# Side-chain swaps in a minibinder against a Microvirga secreted protein

The target is a secreted protein from Microvirga, or possibly one domain of it.

Target sequence: MPRSKFFFCLAVLTILPVSARADFWTENGCNLDKPQPLFKNAGFRLDPKKGTAQETLKLSDGVTLRLEQSQCEYQTRTYTFILKEAPGDMDQVGWQYRKAVELLTLLESRSTPKLKFSDEKKALTSYARLVADPKPEVEINVTPPDAETPELITVADQVGQQDTRILVKIWSGPY

Starting minibinder: MSITLDEVREIIERAEEFAEEDGLDLDIFEEVEDGKVYLSITATDDDGDDDIFLQLTEPIREDD

This is the structural model for those sequences.
Amino acid sequence: MPRSKFFFCLAVLTILPVSARADFWTENGCNLDKPQPLFKNAGFRLDPKKGTAQETLKLSDGVTLRLEQSQCEYQTRTYTFILKEAPGDMDQVGWQYRKAVELLTLLESRSTPKLKFSDEKKALTSYARLVADPKPEVEINVTPPDAETPELITVADQVGQQDTRILVKIWSGPY
Amino acid sequence: MSITLDEVREIIERAEEFAEEDGLDLDIFEEVEDGKVYLSITATDDDGDDDIFLQLTEPIREDD
Repeated sequence: MPRSKFFFCLAVLTILPVSARADFWTENGCNLDKPQPLFKNAGFRLDPKKGTAQETLKLSDGVTLRLEQSQCEYQTRTYTFILKEAPGDMDQVGWQYRKAVELLTLLESRSTPKLKFSDEKKALTSYARLVADPKPEVEINVTPPDAETPELITVADQVGQQDTRILVKIWSGPY
Repeated sequence: MSITLDEVREIIERAEEFAEEDGLDLDIFEEVEDGKVYLSITATDDDGDDDIFLQLTEPIREDD
């Protein structure tokens, strides 16, 4: 009985290299699916190998938003506001927090569909008001009332030679 | 862990000043989670809307 009748290894692996390729969410067994667009007409681009999605929105002259979404068990949304002109109050303590609140307000006014950051802005304003030396990248709780899933926010800055960036990161999970 | 008792006291004093200046109803709570104590601060106006809302994720002490 020839064993050539059991050539299962021939069909198994090399013949279907162009078969369906698993994306990040499938390969990692994520509880969350791939990210969806938050904005209309913002150039939504999915990277199924890295498990990220990006959108870009011009908010005003000299202010651009790049949104990055990443999710699997946790959902992270990083709002990077790119400012061509440096804010005039960068020598004042807590300037990053005041600017983040301003920029989130601008985003609320320009986004379609409309976003709201009421709890986030209140928490950032409260932190900057109550803490004498507010530091970047401090995790602040913004979990909605009665929510079962924790939600945190951080604010950071990147002051460069060509622009100033405010990074507002919102982290929730696990889902 | 990174927050000191002096910093906690200063936060509370600032909250009291802001609430008094604006006529807000101040609530300061300690919450215990997993053997750690956390600070929560709210200040609300006459309509019950929060004007101040702060929940730190750094504990202020261990719960003994």

All structures and binding outcomes described here are computed, not measured.

## Val52, Val54 and Pro55

The first mutant has valine in place of both Ile52 and Leu54, and proline in place of Gln55, on the binder's third strand. On the target, Ile52 grazes Ser126, Arg129 and Leu130, Leu54 meets Tyr127 and Leu130, and Gln55 meets Asn141. Evaluated together, the swaps hurt predicted binding. No reliable pose emerges; shorter side chains or proline's missing backbone NH could be responsible.

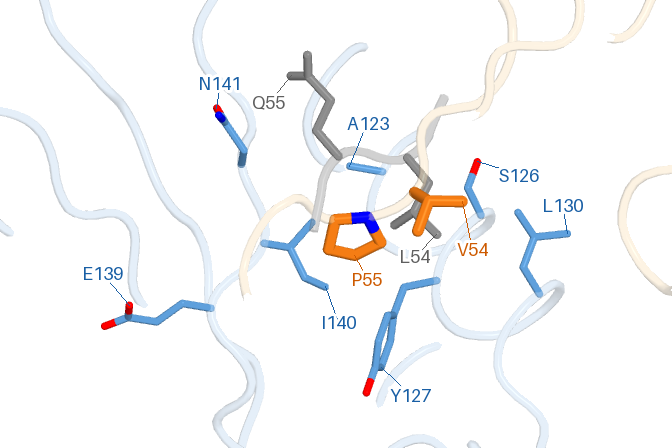
Pro55 and Val54 overlaid on the earlier pose near target Tyr127, Leu130 and Asn141, with old side chains gray, new ones orange and target residues blue. Each close-up shows one of several predicted models, with close polar atoms joined by dashes; the discussion ignores those that don't recur across predictions.

## Ile14 and Tyr18

The binder's first helix receives isoleucine in place of Arg14 and tyrosine in place of Phe18. Arg14 hydrogen-bonds to the target's Arg129 backbone and contacts Leu130 and Ala132, while Phe18 lies against Arg129 and Leu130. If these swaps are introduced, binding is expected to weaken. The pose is uncertain, perhaps because isoleucine cannot make that hydrogen bond.

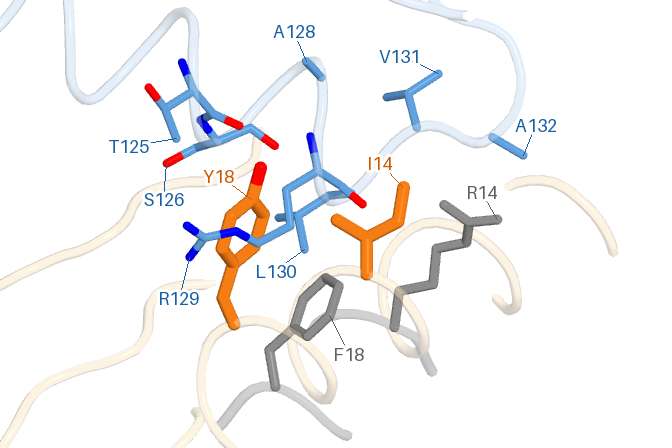
Ile14 and Tyr18 overlaid on the earlier pose near target Arg129, Leu130 and Ala132.

## Met11 and Trp14

This mutant has methionine in place of Ile11, a helix residue touching the target's Leu130 and Val131, and tryptophan in place of Arg14. If tested, it is predicted to come out behind the working design. Its placement is unresolved, suggesting that added hydrophobic bulk does not replace the original fit.

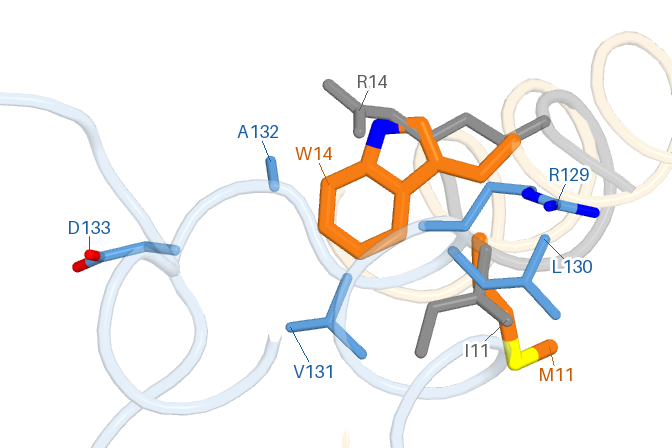
Trp14 and Met11 overlaid on the earlier pose near target Leu130, Val131 and Ala132.

## Glu18 and Leu53

Here the binder has glutamate in place of Phe18 and leucine in place of Phe53, a strand residue that contacts the target's Lys122 and hydrogen-bonds through its backbone to Ser126. With these swaps, the modelled association seems to deteriorate. No dependable pose remains, and either missing ring might explain it.

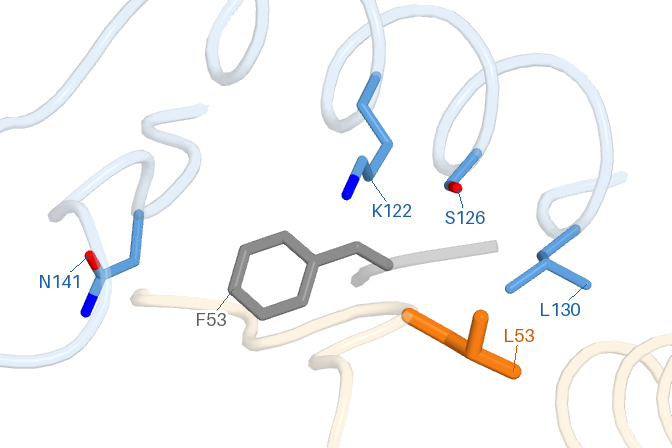
Leu53 with target Lys122 and Ser126.

## Leu14, Ser51 and Val54

The binder takes leucine in place of Arg14, valine in place of Leu54, and serine in place of Asp51, a strand residue brushing the target's Lys122, Ser126 and Arg129. Compared with the working design, this mutant shows a predicted loss of affinity. Its pose is unclear, possibly because two side chains around the target's Leu130 shrink together.

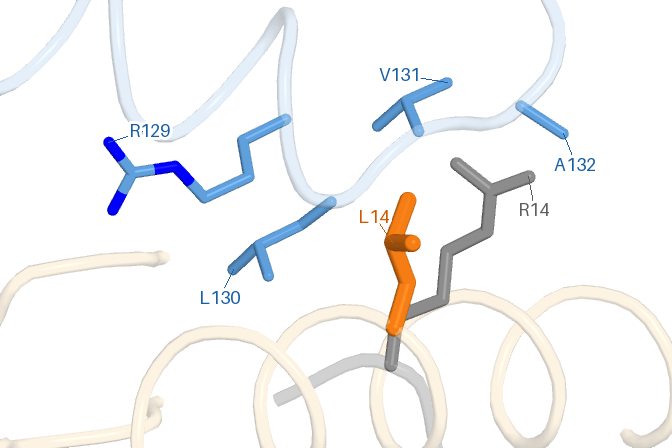
Leu14 overlaid on the earlier pose near target Arg129, Leu130 and Ala132.

## Asp18 and Tyr54

Binding is evaluated for aspartate in place of Phe18 and tyrosine in place of Leu54, both binder residues touching the target's Leu130. The pair hurts predicted binding. No convincing complex forms; a charge may suit this nonpolar patch poorly, or the tyrosine may crowd it.

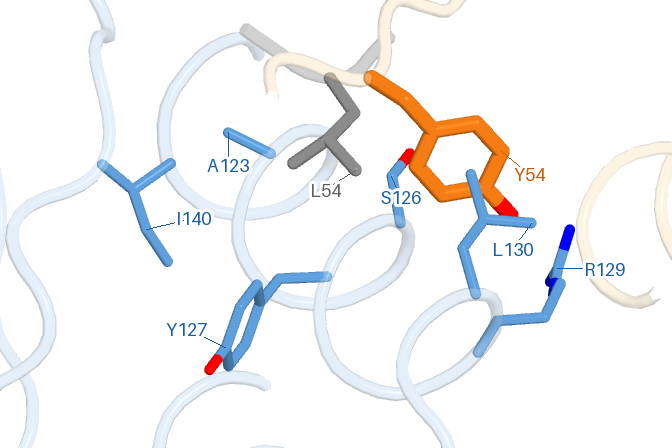
Tyr54 overlaid on the earlier pose near target Tyr127 and Leu130.

## Lys14, Phe54 and Ile56

This mutant has lysine in place of Arg14, phenylalanine in place of Leu54, and isoleucine in place of Leu56, a strand residue without lasting target contact. If these are introduced, binding is expected to weaken. The pose is uncertain even though lysine keeps the positive charge, and no single swap can be blamed.

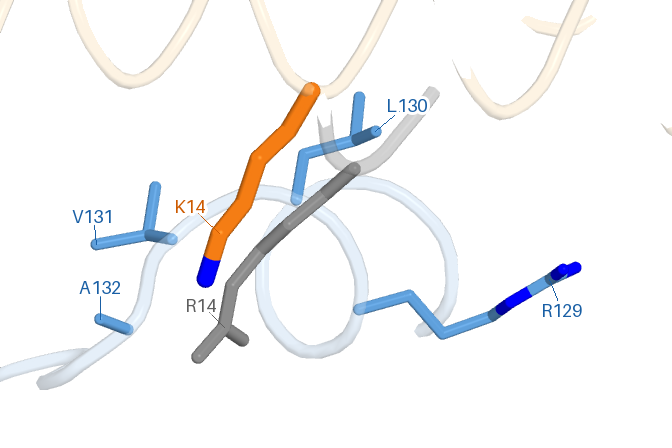
Lys14 with target Arg129, Leu130 and Ala132.

## Met51 and Arg52

The binder receives methionine in place of Asp51 and arginine in place of Ile52, both lightly touching the target's Ser126 and Arg129. If tested, the mutant is predicted to fall behind the working design. It finds no settled position, perhaps because it adds positive charge near the target's Lys122 and Arg129.

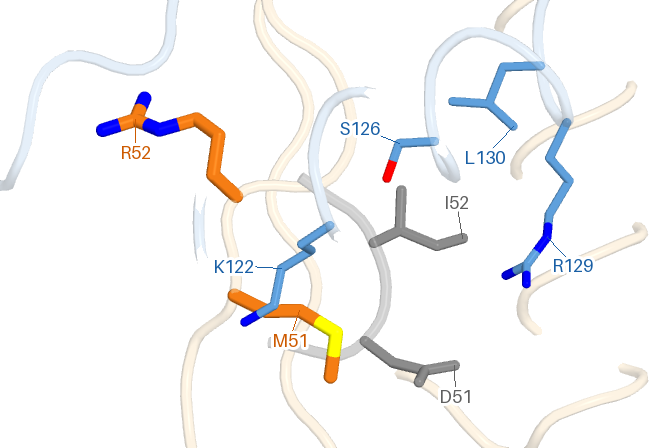
Arg52 and Met51 overlaid on the earlier pose near target Lys122 and Arg129.

## Tyr53 and Gln54

The third strand takes tyrosine in place of Phe53, beside the target's Lys122, and glutamine in place of Leu54, beside its Tyr127 and Leu130. With these swaps, the computed association seems to deteriorate. The pose is unreliable, plausibly because polar groups enter largely nonpolar contacts.

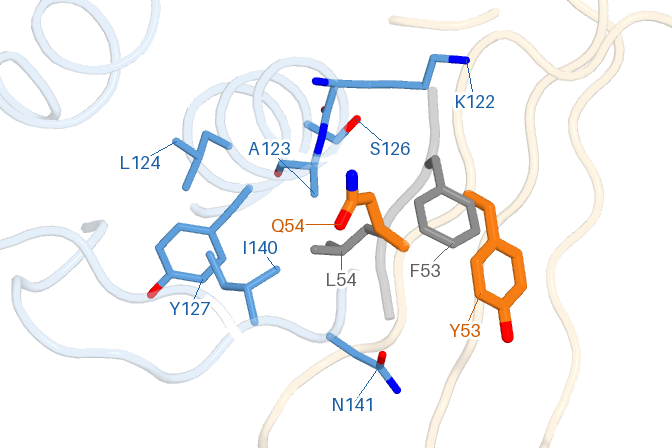
Gln54 and Tyr53 overlaid on the earlier pose near target Lys122 and Tyr127.

## Val10 and Asp55

This mutant has valine in place of Glu10, a helix residue grazing the target's Ala132, and aspartate in place of Gln55, which rests on its Asn141. Relative to the working design, it shows a predicted gain in affinity, and both swaps are carried forward.

Val10 brushes the target's Leu130 and Ala132. Asp55 contacts its Asn141 and Pro145 and makes a backbone hydrogen bond to Asn141, while Arg14 gains a hydrogen bond to the target's Val131 backbone. These bonds may steady both helix and strand, though neither swap can be credited alone.

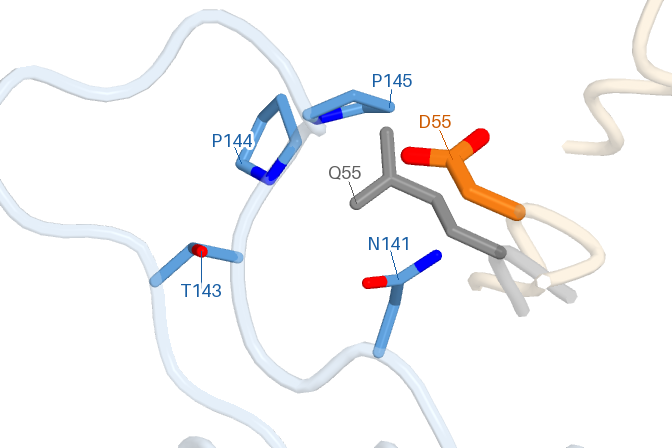
Asp55 with target Asn141 and Pro145.

## Ile14 and Val51

Binding is evaluated for isoleucine in place of Arg14, now bonded to the target's Arg129 and Val131 backbones, and valine in place of Asp51, which grazes its Lys122 and Ser126. The swaps greatly hurt predicted binding. No credible pose survives, possibly because isoleucine can supply neither hydrogen bond.

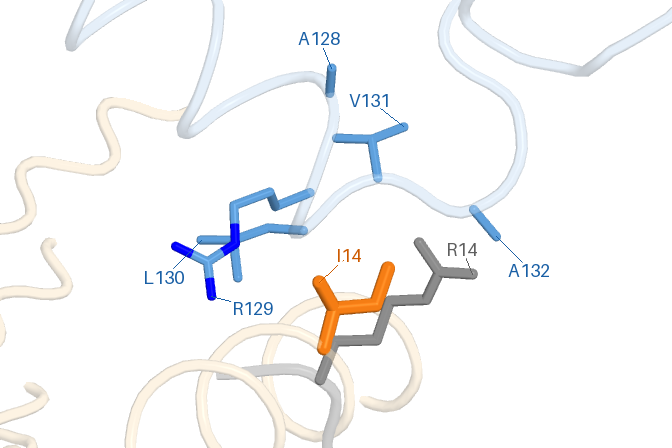
Ile14 overlaid on the earlier pose near target Arg129 and Val131.

## Glu14 and Glu22

The helix receives glutamate in place of both Arg14 and Asp22, the latter forming a salt bridge with the target's Arg129. If these are introduced, binding is expected to weaken sharply. The pose is unresolved. Glu22 keeps its charge, so the likelier cause is Glu14, which cannot donate hydrogen bonds to backbone carbonyls.

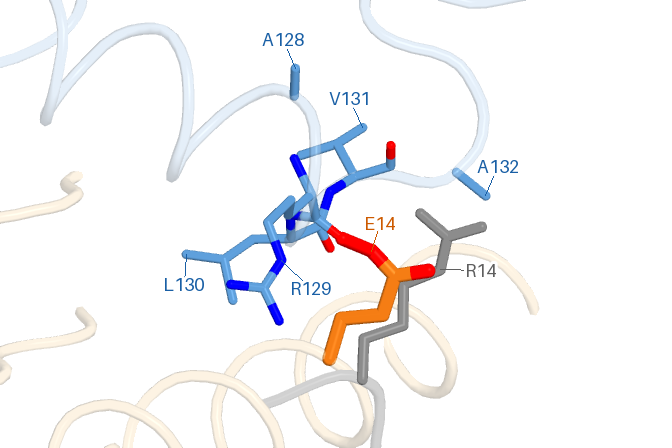
Glu14 with target Arg129 and Val131.

## Glu10 and Arg18

This mutant has glutamate in place of Val10, undoing a swap near the target's Ala132, and arginine in place of Phe18, which lies on its Arg129 and Leu130. If tested, it is predicted to finish far behind the working design. It has no trustworthy pose; repulsion from the target's Arg129 may compound the missing ring.

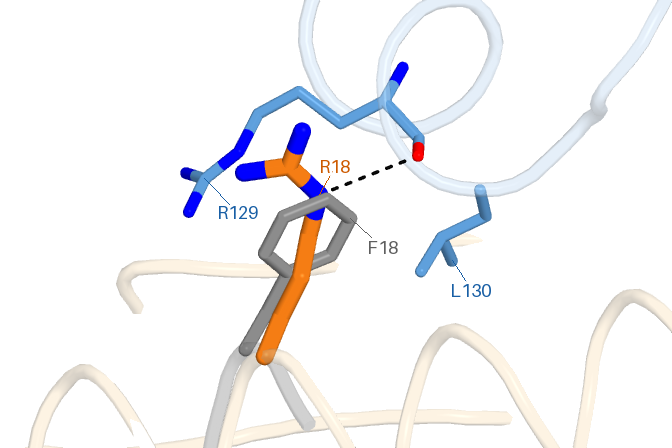
Arg18 with target Arg129 and Leu130.

## Glu51 and Leu52

The strand takes glutamate in place of Asp51, grazing the target's Lys122 and Ser126, and leucine in place of Ile52, grazing its Ser126, Arg129 and Leu130. With these swaps, the modelled association seems to improve, and both join the working design.

Glu51 only brushes the target's Lys122. Leu52 now sits firmly against its Leu130, while the binder's Ile41 loses that contact. Leucine's branching, farther from the backbone, may fit better here, although the swaps are not tested separately.

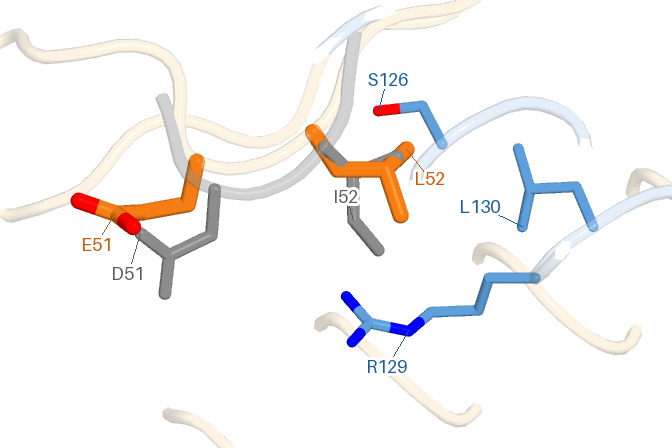
Leu52 and Glu51 with target Ser126, Arg129 and Leu130.

## His14 and Glu56

The binder has histidine in place of Arg14, still bonded to the target's backbone, and glutamate in place of Leu56, now lightly touching the target's Asn141. Compared with the working design, the mutant shows a large predicted loss of affinity. Its placement is uncertain. Histidine may lack arginine's reach, and Glu56 may be repelled by the target's Glu139.

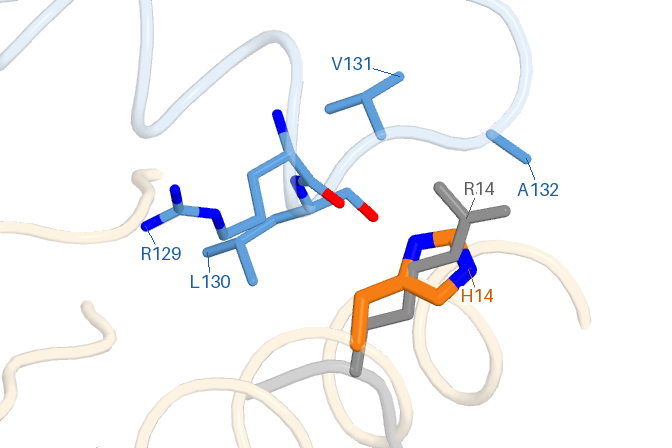
His14 overlaid on the earlier pose near target Arg129 and Val131.

## Ala9, His38 and Ile56

Binding is evaluated for alanine in place of Arg9 on the helix, histidine in place of Tyr38 on the second strand, and isoleucine in place of Leu56. Only Leu56 touches the target consistently, and lightly, at Asn141. The swaps help predicted binding, and all are kept.

The pose shifts. Ala9 and His38 make no lasting contact, but Ile56 settles against the target's Ile140. Asp55's earlier hydrogen bond to the target's Asn141 gives way to one between their backbones. Arg14 loses its bond to the target's Arg129, and Leu54 leaves its Leu130. Strand-favoring isoleucine may assist this pairing, but it also appears in an earlier, lower-ranked mutant, and indirect effects from the other swaps remain possible.

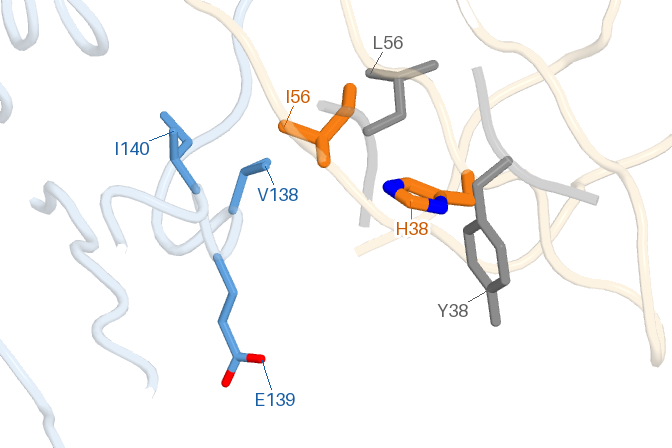
Ile56 and His38 with target Val138, Glu139 and Ile140.

## The final design and the target's preferences

This last mutant is the best overall, with a confidently modelled interface and far better predicted binding than the start.

Final sequence: MSITLDEVAVIIERAEEFAEEDGLDLDIFEEVEDGKVHLSITATDDDGDDELFLDITEPIREDD

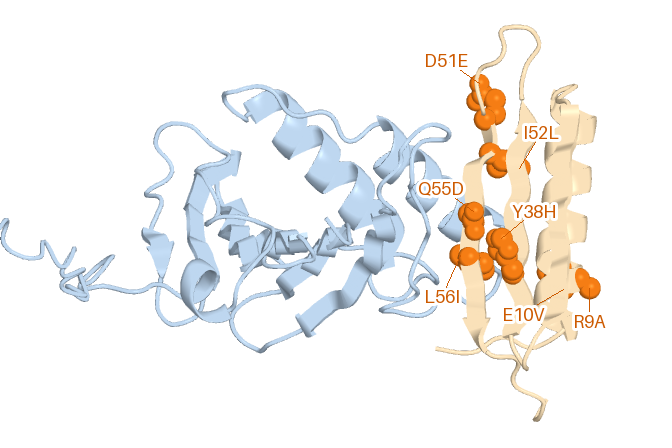
The final complex, with the target pale blue, the binder pale orange and side chains differing from the start as orange spheres.

The predictions favor nonpolar cover for the target's Leu130, supplied by the binder's Ile11, Ala15 and Leu52 together with Arg14. Every mutant replacing Arg14 fares worse; since its final contacts are packing against the target's Leu130 and Ala132, shape may matter alongside hydrogen bonding.

They also favor phenylalanine at binder position 18, against the target's Arg129, and at 53, against its Lys122, Ala123 and Val142. Leucine suits position 54 beside the target's Tyr127, and isoleucine suits 56 beside its Ile140. Backbone hydrogen bonds link the binder's Asp50, Phe53 and Asp55 to the target's Lys122, Ser126 and Asn141, respectively.

Swaps to avoid include charges at binder positions 18 and 56, arginine at 52, proline at 55, and smaller, aromatic or polar replacements for Leu54. Because every mutant combines swaps, these single-position preferences remain inferences.